The target is CD209 antigen-like protein D from Haliotis rubra.

Target sequence: MLPVFTVKNLTWHDASDACQKMSADLVSFNTPEEYQFLQKHAPADTISWFWAGGYYHNTWQWVDGTTATNIQWYTGFPKHAPNDTDYRLAINNKTPERFTLYEALRTSEKPFICERPHLSA

Starting binder sequence: MLKLEKRKYGVIVKKGDNEVYIPFSLIKYMKSEKLSIETYAIGFLGLSKKDAKKVFKFLKENQ

Structure prediction before any mutation:
Amino acid sequence: MLPVFTVKNLTWHDASDACQKMSADLVSFNTPEEYQFLQKHAPADTISWFWAGGYYHNTWQWVDGTTATNIQWYTGFPKHAPNDTDYRLAINNKTPERFTLYEALRTSEKPFICERPHLSA
Amino acid sequence: MLKLEKRKYGVIVKKGDNEVYIPFSLIKYMKSEKLSIETYAIGFLGLSKKDAKKVFKFLKENQ
Repeated sequence: MLPVFTVKNLTWHDASDACQKMSADLVSFNTPEEYQFLQKHAPADTISWFWAGGYYHNTWQWVDGTTATNIQWYTGFPKHAPNDTDYRLAINNKTPERFTLYEALRTSEKPFICERPHLSA
Repeated sequence: MLKLEKRKYGVIVKKGDNEVYIPFSLIKYMKSEKLSIETYAIGFLGLSKKDAKKVFKFLKENQ
């Protein structure tokens, strides 16, 4: 799985569309190894945060179809009552607590991380 | 139209509406895994073969 780190700020849905135009999706954190890999390579000198592919529908879910489990929340999050419409997961890229997740309004414009699509079953 | 800008830890690649950051550490990783940087640039970034070769050359020269 190879990432693309974007610099352009887009809403969550526009970011998702941009990833799909690259034959990719917004990033999903499925394993600790993927988390560590992305944290190691993410451009800490330029970009403070990224959209990730997390949304709420009954539970937090990733756009790759998996359930988001074991979320490492940025301190003070989650802040919002479960709501499946307005909030999406974003990645903090600033120290301290680099590569922890937080809730952000889907209309906010942020840079984002795309990852390669999974092979079809 | 292709624009390449060096940063401390990587390169920003601008073409049309796309603006992406390619970290040097990711290039090292791809080389160690025998993954093609050209295929990454074409397949993910949507660059022409000519532009992808320019990106690869720029990355090698500025690591």

All structures and outcomes here are computed predictions, and none has been checked by experiment.

## Variant 1: Y21→W and L26→F

In the binder's third strand, Y21 pairs with the backbone of target F5, lies against target P43 and T46, and hydrogen-bonds to target D45. Binder L26, in the first helix, touches target P3.

The calculation is indifferent to these edits, so the parent stays. W21 keeps the pairing but trades the D45 bond for one to the backbone of target H41, which F26 also reaches. Gains and losses may cancel.

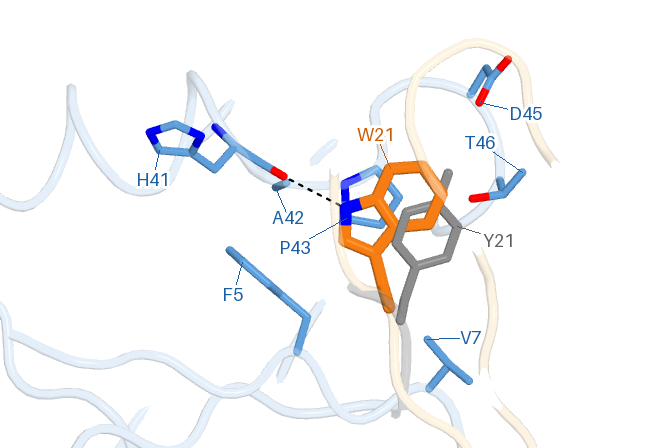
Y21→W near target F5, H41, P43 and D45, with the old side chain gray, the new one orange and target residues blue. These views use one predicted model apiece and draw its polar contacts as dashes; the discussion ignores those that don't recur across predictions.

## Variant 2: S25→V

Binder S25, in the first helix, hydrogen-bonds to target H41.

This variant is disfavored. Valine still touches the histidine but has no hydroxyl, and nonpolar contact appears to be a poor substitute for the bond.

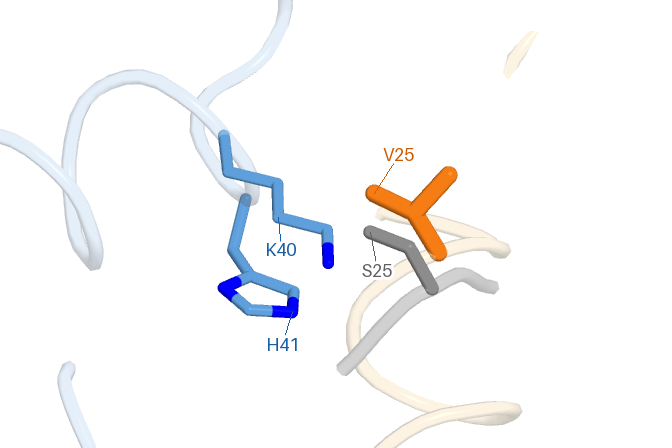
S25→V beside target K40 and H41.

## Variant 3: S25→L

A longer nonpolar side chain replaces the serine bonded to target H41.

The calculation disfavors it. Leucine only grazes target K40 and H41, and binder Y21 loses its bond to target D45. Losing the serine's polar contact is again a likely cost.

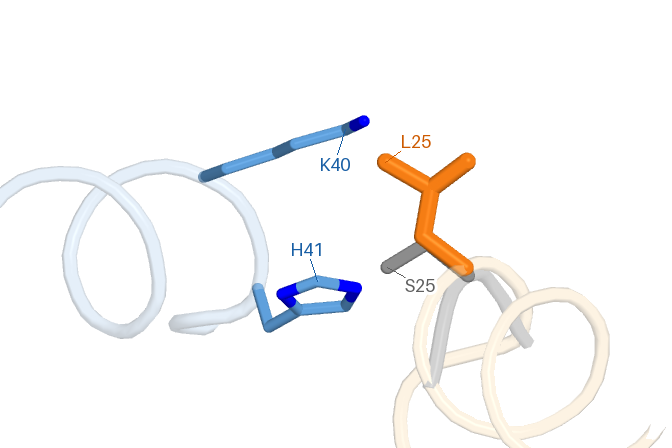
S25→L with target K40 and H41.

## Variant 4: Y9→Q

Binder Y9 sits in a loop and rests against target D45.

The edit is strongly favored, and this variant becomes the parent. Q9 hydrogen-bonds to the backbone of target A44, while the backbones of binder K8 and Q9 bond to target D45. Binder Y21 also settles against target D45 and I47. A flexible amide probably suits this polar loop better than a bulky ring, letting the two loops meet closely.

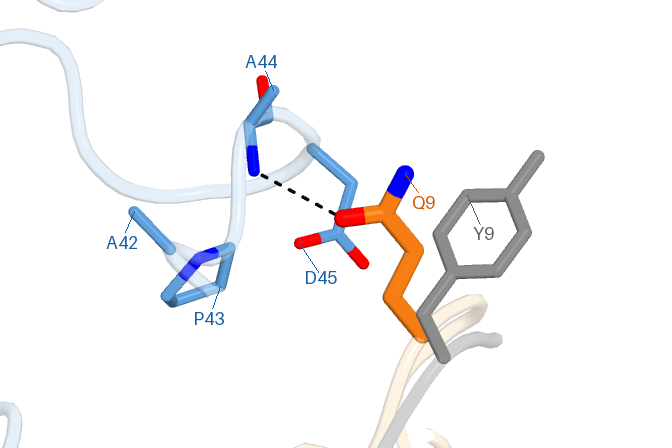
Y9→Q next to target P43, A44 and D45.

## Variant 5: I12→T

In the binder's second strand, I12 lies against target V7.

The calculation comes out heavily against this edit. The smaller, more polar threonine makes no lasting target contact, and the new hydrogen bonds from binder K8 and Q9 disappear. Isoleucine's nonpolar contact may help hold that loop in position.

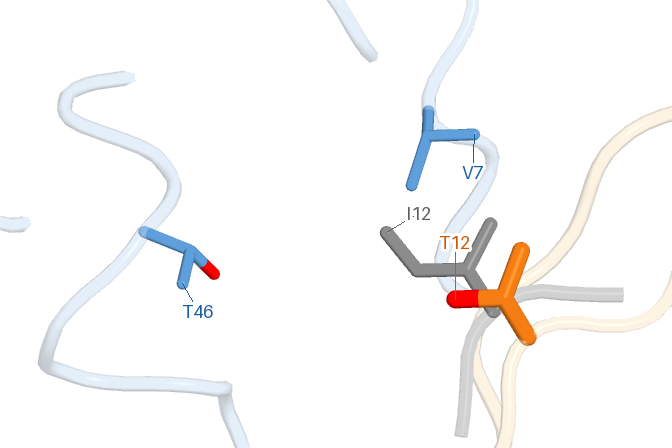
I12→T near target V7 and T46.

## Variant 6: L45→V

Binder L45, in the second helix, contacts target V4.

The variant is neither favored nor disfavored, and the parent is kept. Valine scarcely reaches target V4, while binder D17 gains a salt bridge to target K8. Leucine's full length seems dispensable here.

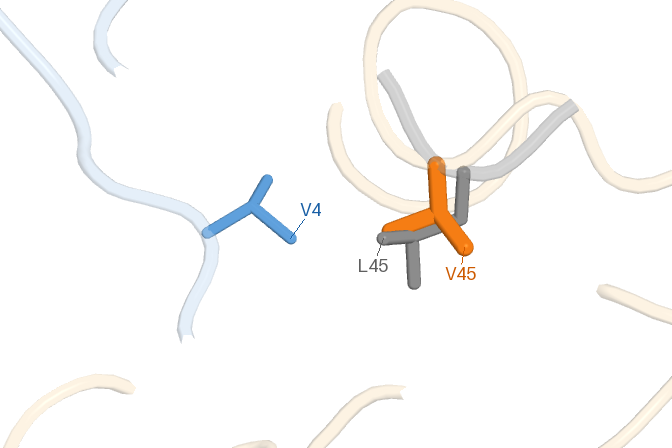
L45→V opposite target V4.

## Variant 7: R7→N

Binder R7, in the first strand, only brushes target D45 and T46.

The edit is strongly disfavored. Asparagine keeps a faint contact with T46, but the backbones of binder K8 and Q9 let go of target D45. Arginine's positive charge may help position the loop near that aspartate, so even a light contact can matter.

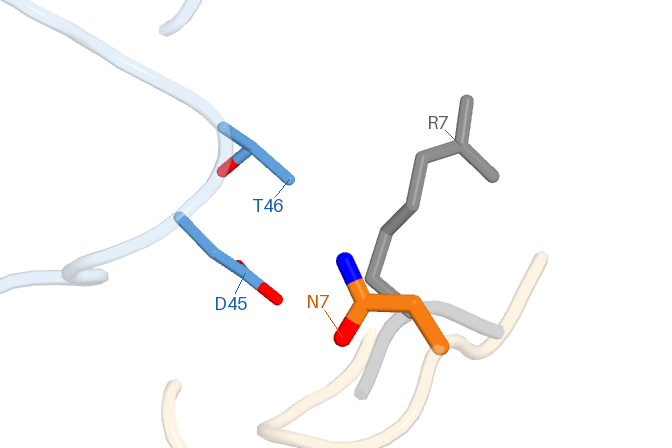
R7→N beside target D45 and T46.

## Variant 8: L26→I

Binder L26, which touches target P3, is exchanged for its isomer.

The calculation favors the parent. Isoleucine touches target F37 and H41 as well as P3, so the contacts do not explain the result. Its branch next to the backbone may fit the helix less comfortably.

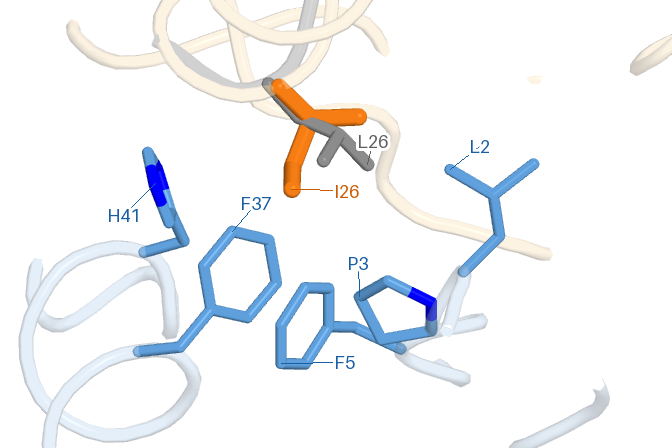
L26→I among target P3, F37 and H41.

## Variant 9: F44→N

In the binder's second helix, F44 lies against target L2, V4 and R116.

This edit is favored and carried forward. Asparagine gives up the ring's contacts and hydrogen-bonds to the backbone of target L2. The exposed backbone near the target's N-terminus may be better served by a polar partner than by nonpolar bulk.

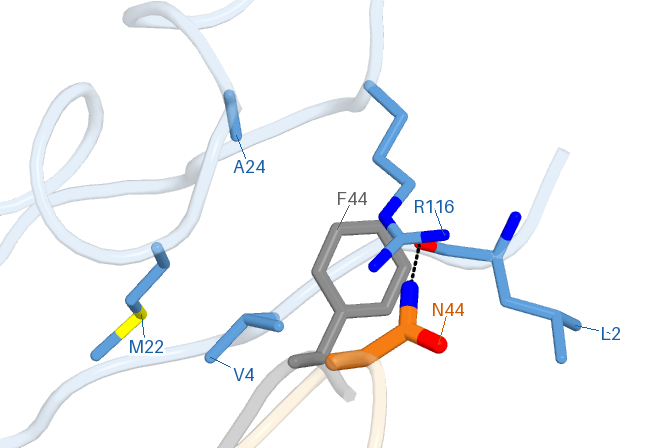
F44→N near target L2, V4 and R116.

## Variant 10: R7→N and Y21→S

Binder R7 lightly touches target D45 and T46. Binder Y21 pairs with target F5, contacts target V7, P43, D45 and I47, and hydrogen-bonds to D45.

Together the edits are heavily disfavored. S21 retains only the backbone pairing, N7 loses touch with the target, and the binder loop's backbone bonds to target D45 vanish. R7→N was already costly alone, so the serine's share is unknown.

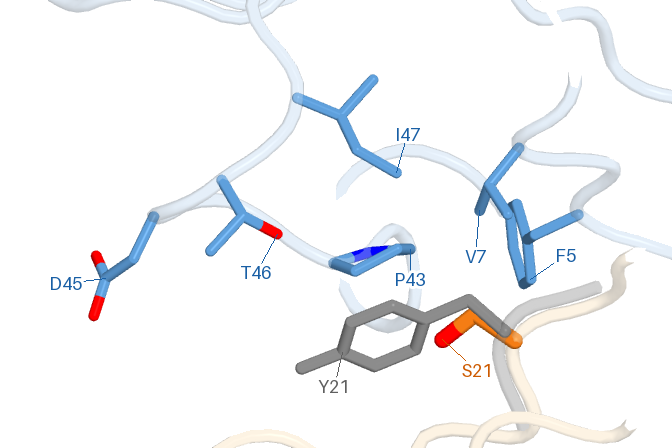
Y21→S with target F5, V7, P43, D45 and I47.

## Variant 11: S25→P and L35→G

Binder S25 bonds to target H41, and binder L35 reaches from a loop to target L2.

The calculation strongly disfavors the pair and cannot place the binder with confidence. Proline lacks the hydroxyl and may disturb the helix, while glycine removes a nonpolar side chain and may loosen the loop. Either or both could be responsible.

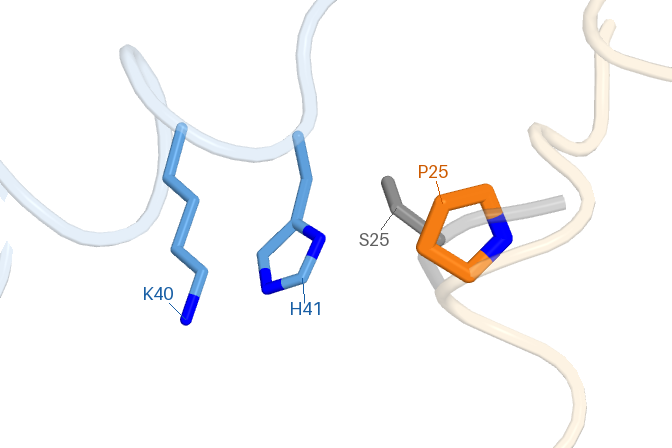
S25→P near target K40 and H41.

## Variant 12: P23→T and S25→K

Binder P23, in the third strand, rests on target F5 and P43, close to the bond between binder S25 and target H41.

The result is roughly a tie, leaving the parent in place. K25 merely lies against the histidine, but T23 hydrogen-bonds to its backbone. That bond may offset the one lost with serine, though neither edit is tested alone.

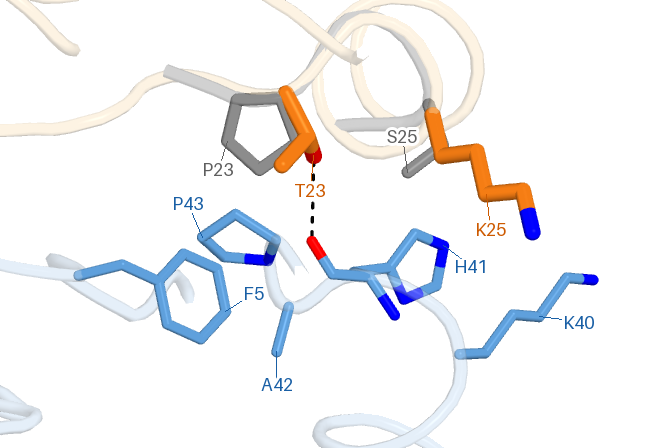
P23→T and S25→K around target F5, H41 and P43.

## Variant 13: L26→H and N44→I

In the current parent, binder L26 contacts target F37, and binder N44 bonds to the backbone of target L2.

This combination is disfavored by a wide margin. H26 shifts to target L2 and P3, I44 touches target R116 without the hydrogen bond, and binder Y29 and L35 leave target L2. A weakened hold on the N-terminus is a plausible cause, but it cannot be assigned to one edit.

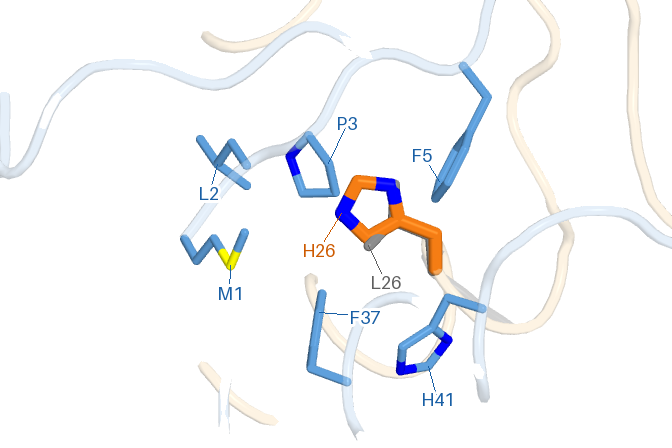
L26→H among target L2, P3 and F37.

## Variant 14: L26→V

Binder L26, lying against target F37, is shortened by one carbon.

The calculation strongly prefers the parent. Valine touches target H41 instead of F37. It may be too short to fill the space and, like isoleucine, it branches next to the backbone.

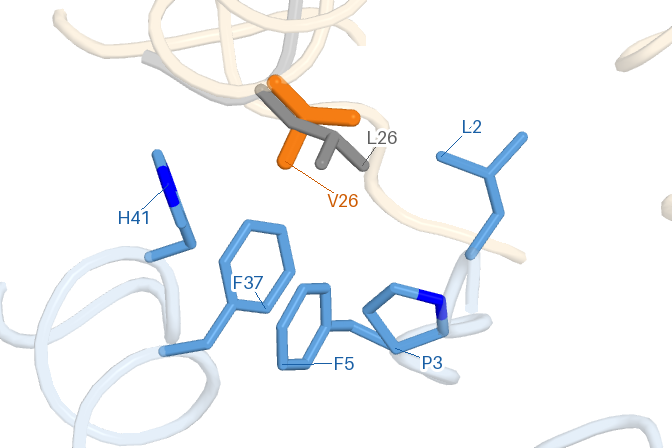
L26→V near target F37 and H41.

## Variant 15: E19→D

Binder E19, in the third strand, pairs with the backbone of target V7 and touches that residue.

The calculation shows no real preference, so the edit is not kept. Aspartate preserves both the contacts and the charge. Because the pairing uses backbone atoms, side-chain length probably matters little.

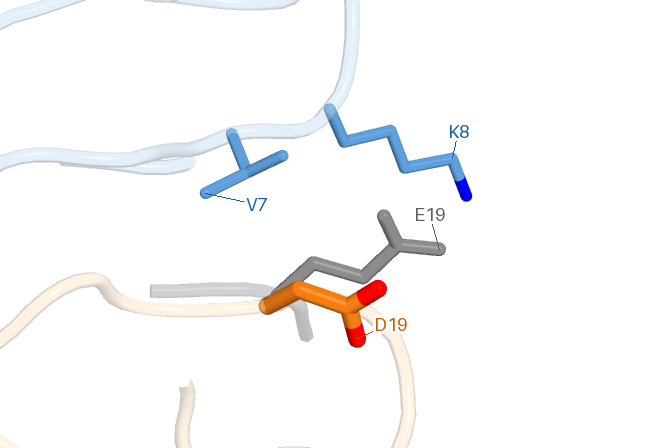
E19→D alongside target V7 and K8.

## Variant 16: Y21→I and Y40→I

Binder Y21 spans target V7, P43 and I47 and bonds to target D45. Binder Y40, in the second helix, touches target L2 and bonds to the backbone of target P3.

Replacing both tyrosines is strongly disfavored. I21 keeps the strand pairing and some nonpolar contact but loses D45, while I40 has no stable target contact. The binder loop's backbone bonds to target D45 also go. The tyrosines' reach and hydroxyls likely matter, although their contributions cannot be separated.

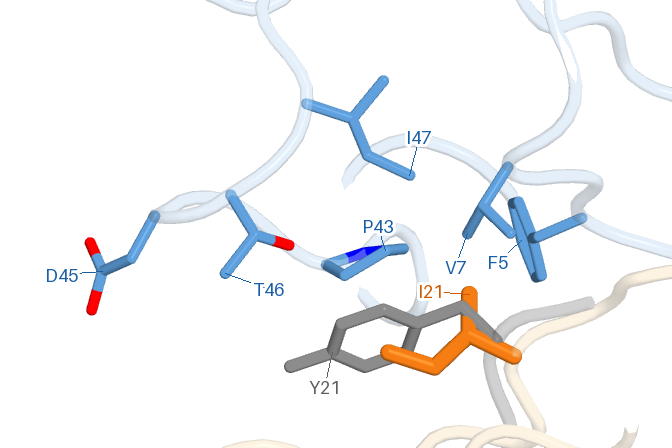
Y21→I with target F5, V7, P43 and D45.

## Variant 17: I12→L and Y40→V

Binder I12 contacts target V7, and binder Y40 engages target L2 and the backbone of target P3.

The variant falls far behind the parent in the calculation. L12 and V40 still touch target V7 and L2, respectively, but the P3 bond is gone, as are the binder loop's backbone bonds to target D45. The missing hydroxyl, the altered shape at position 12, or both may be the cause.

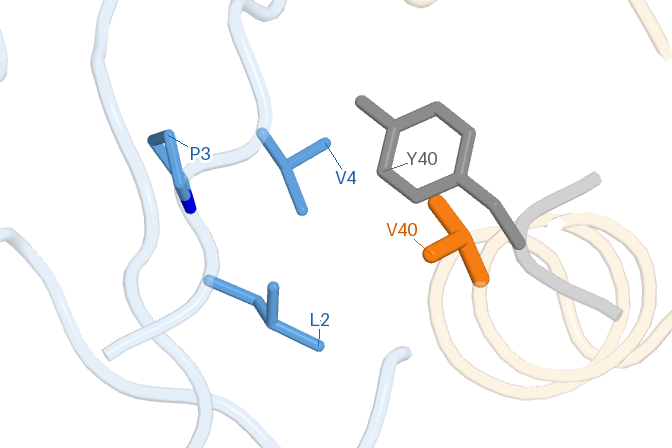
Y40→V near target L2, P3 and V4.

## Variant 18: L26→I

This edit returns on the parent carrying N44, where binder L26 rests against target F37.

Here it is strongly disfavored. Isoleucine again touches target P3, F37 and H41, but binder L35 and N44 lose their hold on target L2. Its branching may shift the helix and disturb these neighbors, showing that an edit's cost can depend on its background.

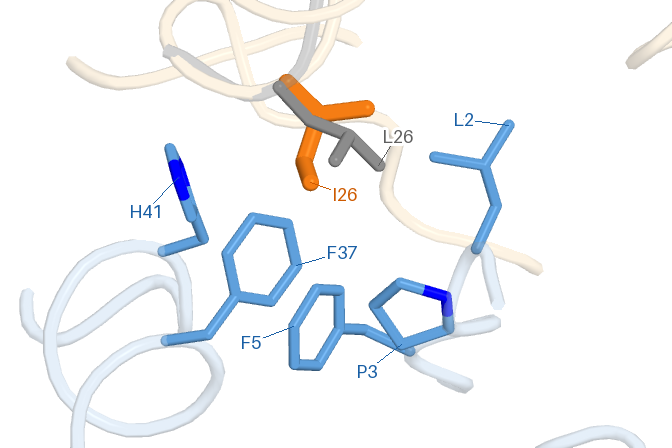
L26→I beside target L2, P3, F37 and H41.

## Variant 19: I27→V and L45→V

Binder I27, in the first helix, makes no persistent target contact, while binder L45 touches target V4.

The calculation favors the pair, and both edits are kept. V27 remains out of contact, V45 skims target V4 and M22, and binder Y40 regains contact with target V4. Smaller side chains may let the helices settle better, but the contacts offer no clear explanation. L45→V was neutral on an earlier parent and I27→V is never tested alone, so neither can take the credit.

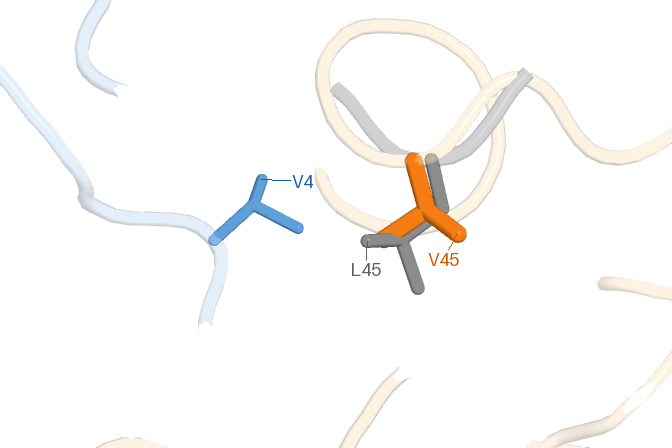
L45→V next to target V4.

## The resulting design

The best design is variant 19, carrying Y9→Q, I27→V, F44→N and L45→V. The calculation strongly favors it over the start and predicts its interface with confidence.

Final binder sequence: MLKLEKRKQGVIVKKGDNEVYIPFSLVKYMKSEKLSIETYAIGNVGLSKKDAKKVFKFLKENQ

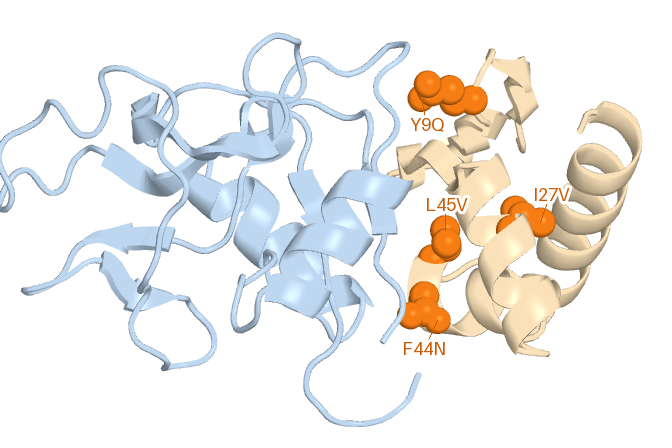
The final complex, with the target pale blue, the binder pale orange and the side chains that differ from the start as orange spheres.

## What this target wants

The predictions favor a binder strand whose positions 19 and 21 pair with the backbones of target V7 and F5. Either acidic residue serves at 19. Tyrosine at 21 combines broad contact with a bond to target D45, and tryptophan is tolerated alongside F26.

At target A44 and D45, they favor a close-fitting binder loop with glutamine at 9, apparently supported by R7 and I12. Many of the largest setbacks coincide with losing this loop's backbone bonds to D45.

Around target L2, P3 and F37, the favored pattern mixes nonpolar contact from binder L26, Y29, M30 and L35 with hydrogen bonds from binder Y40 and N44 to the target backbone. Target H41 appears to want a hydrogen-bonding partner such as binder S25.

The predictions argue against valine or leucine at binder position 25, isoleucine or valine at 26, threonine at 12 and asparagine at 7. Variants that remove Y40 also fare poorly, though always with a second edit. Added nonpolar contact alone is an unreliable guide, since both favored single edits replace an aromatic ring with an amide that bonds to the target's backbone.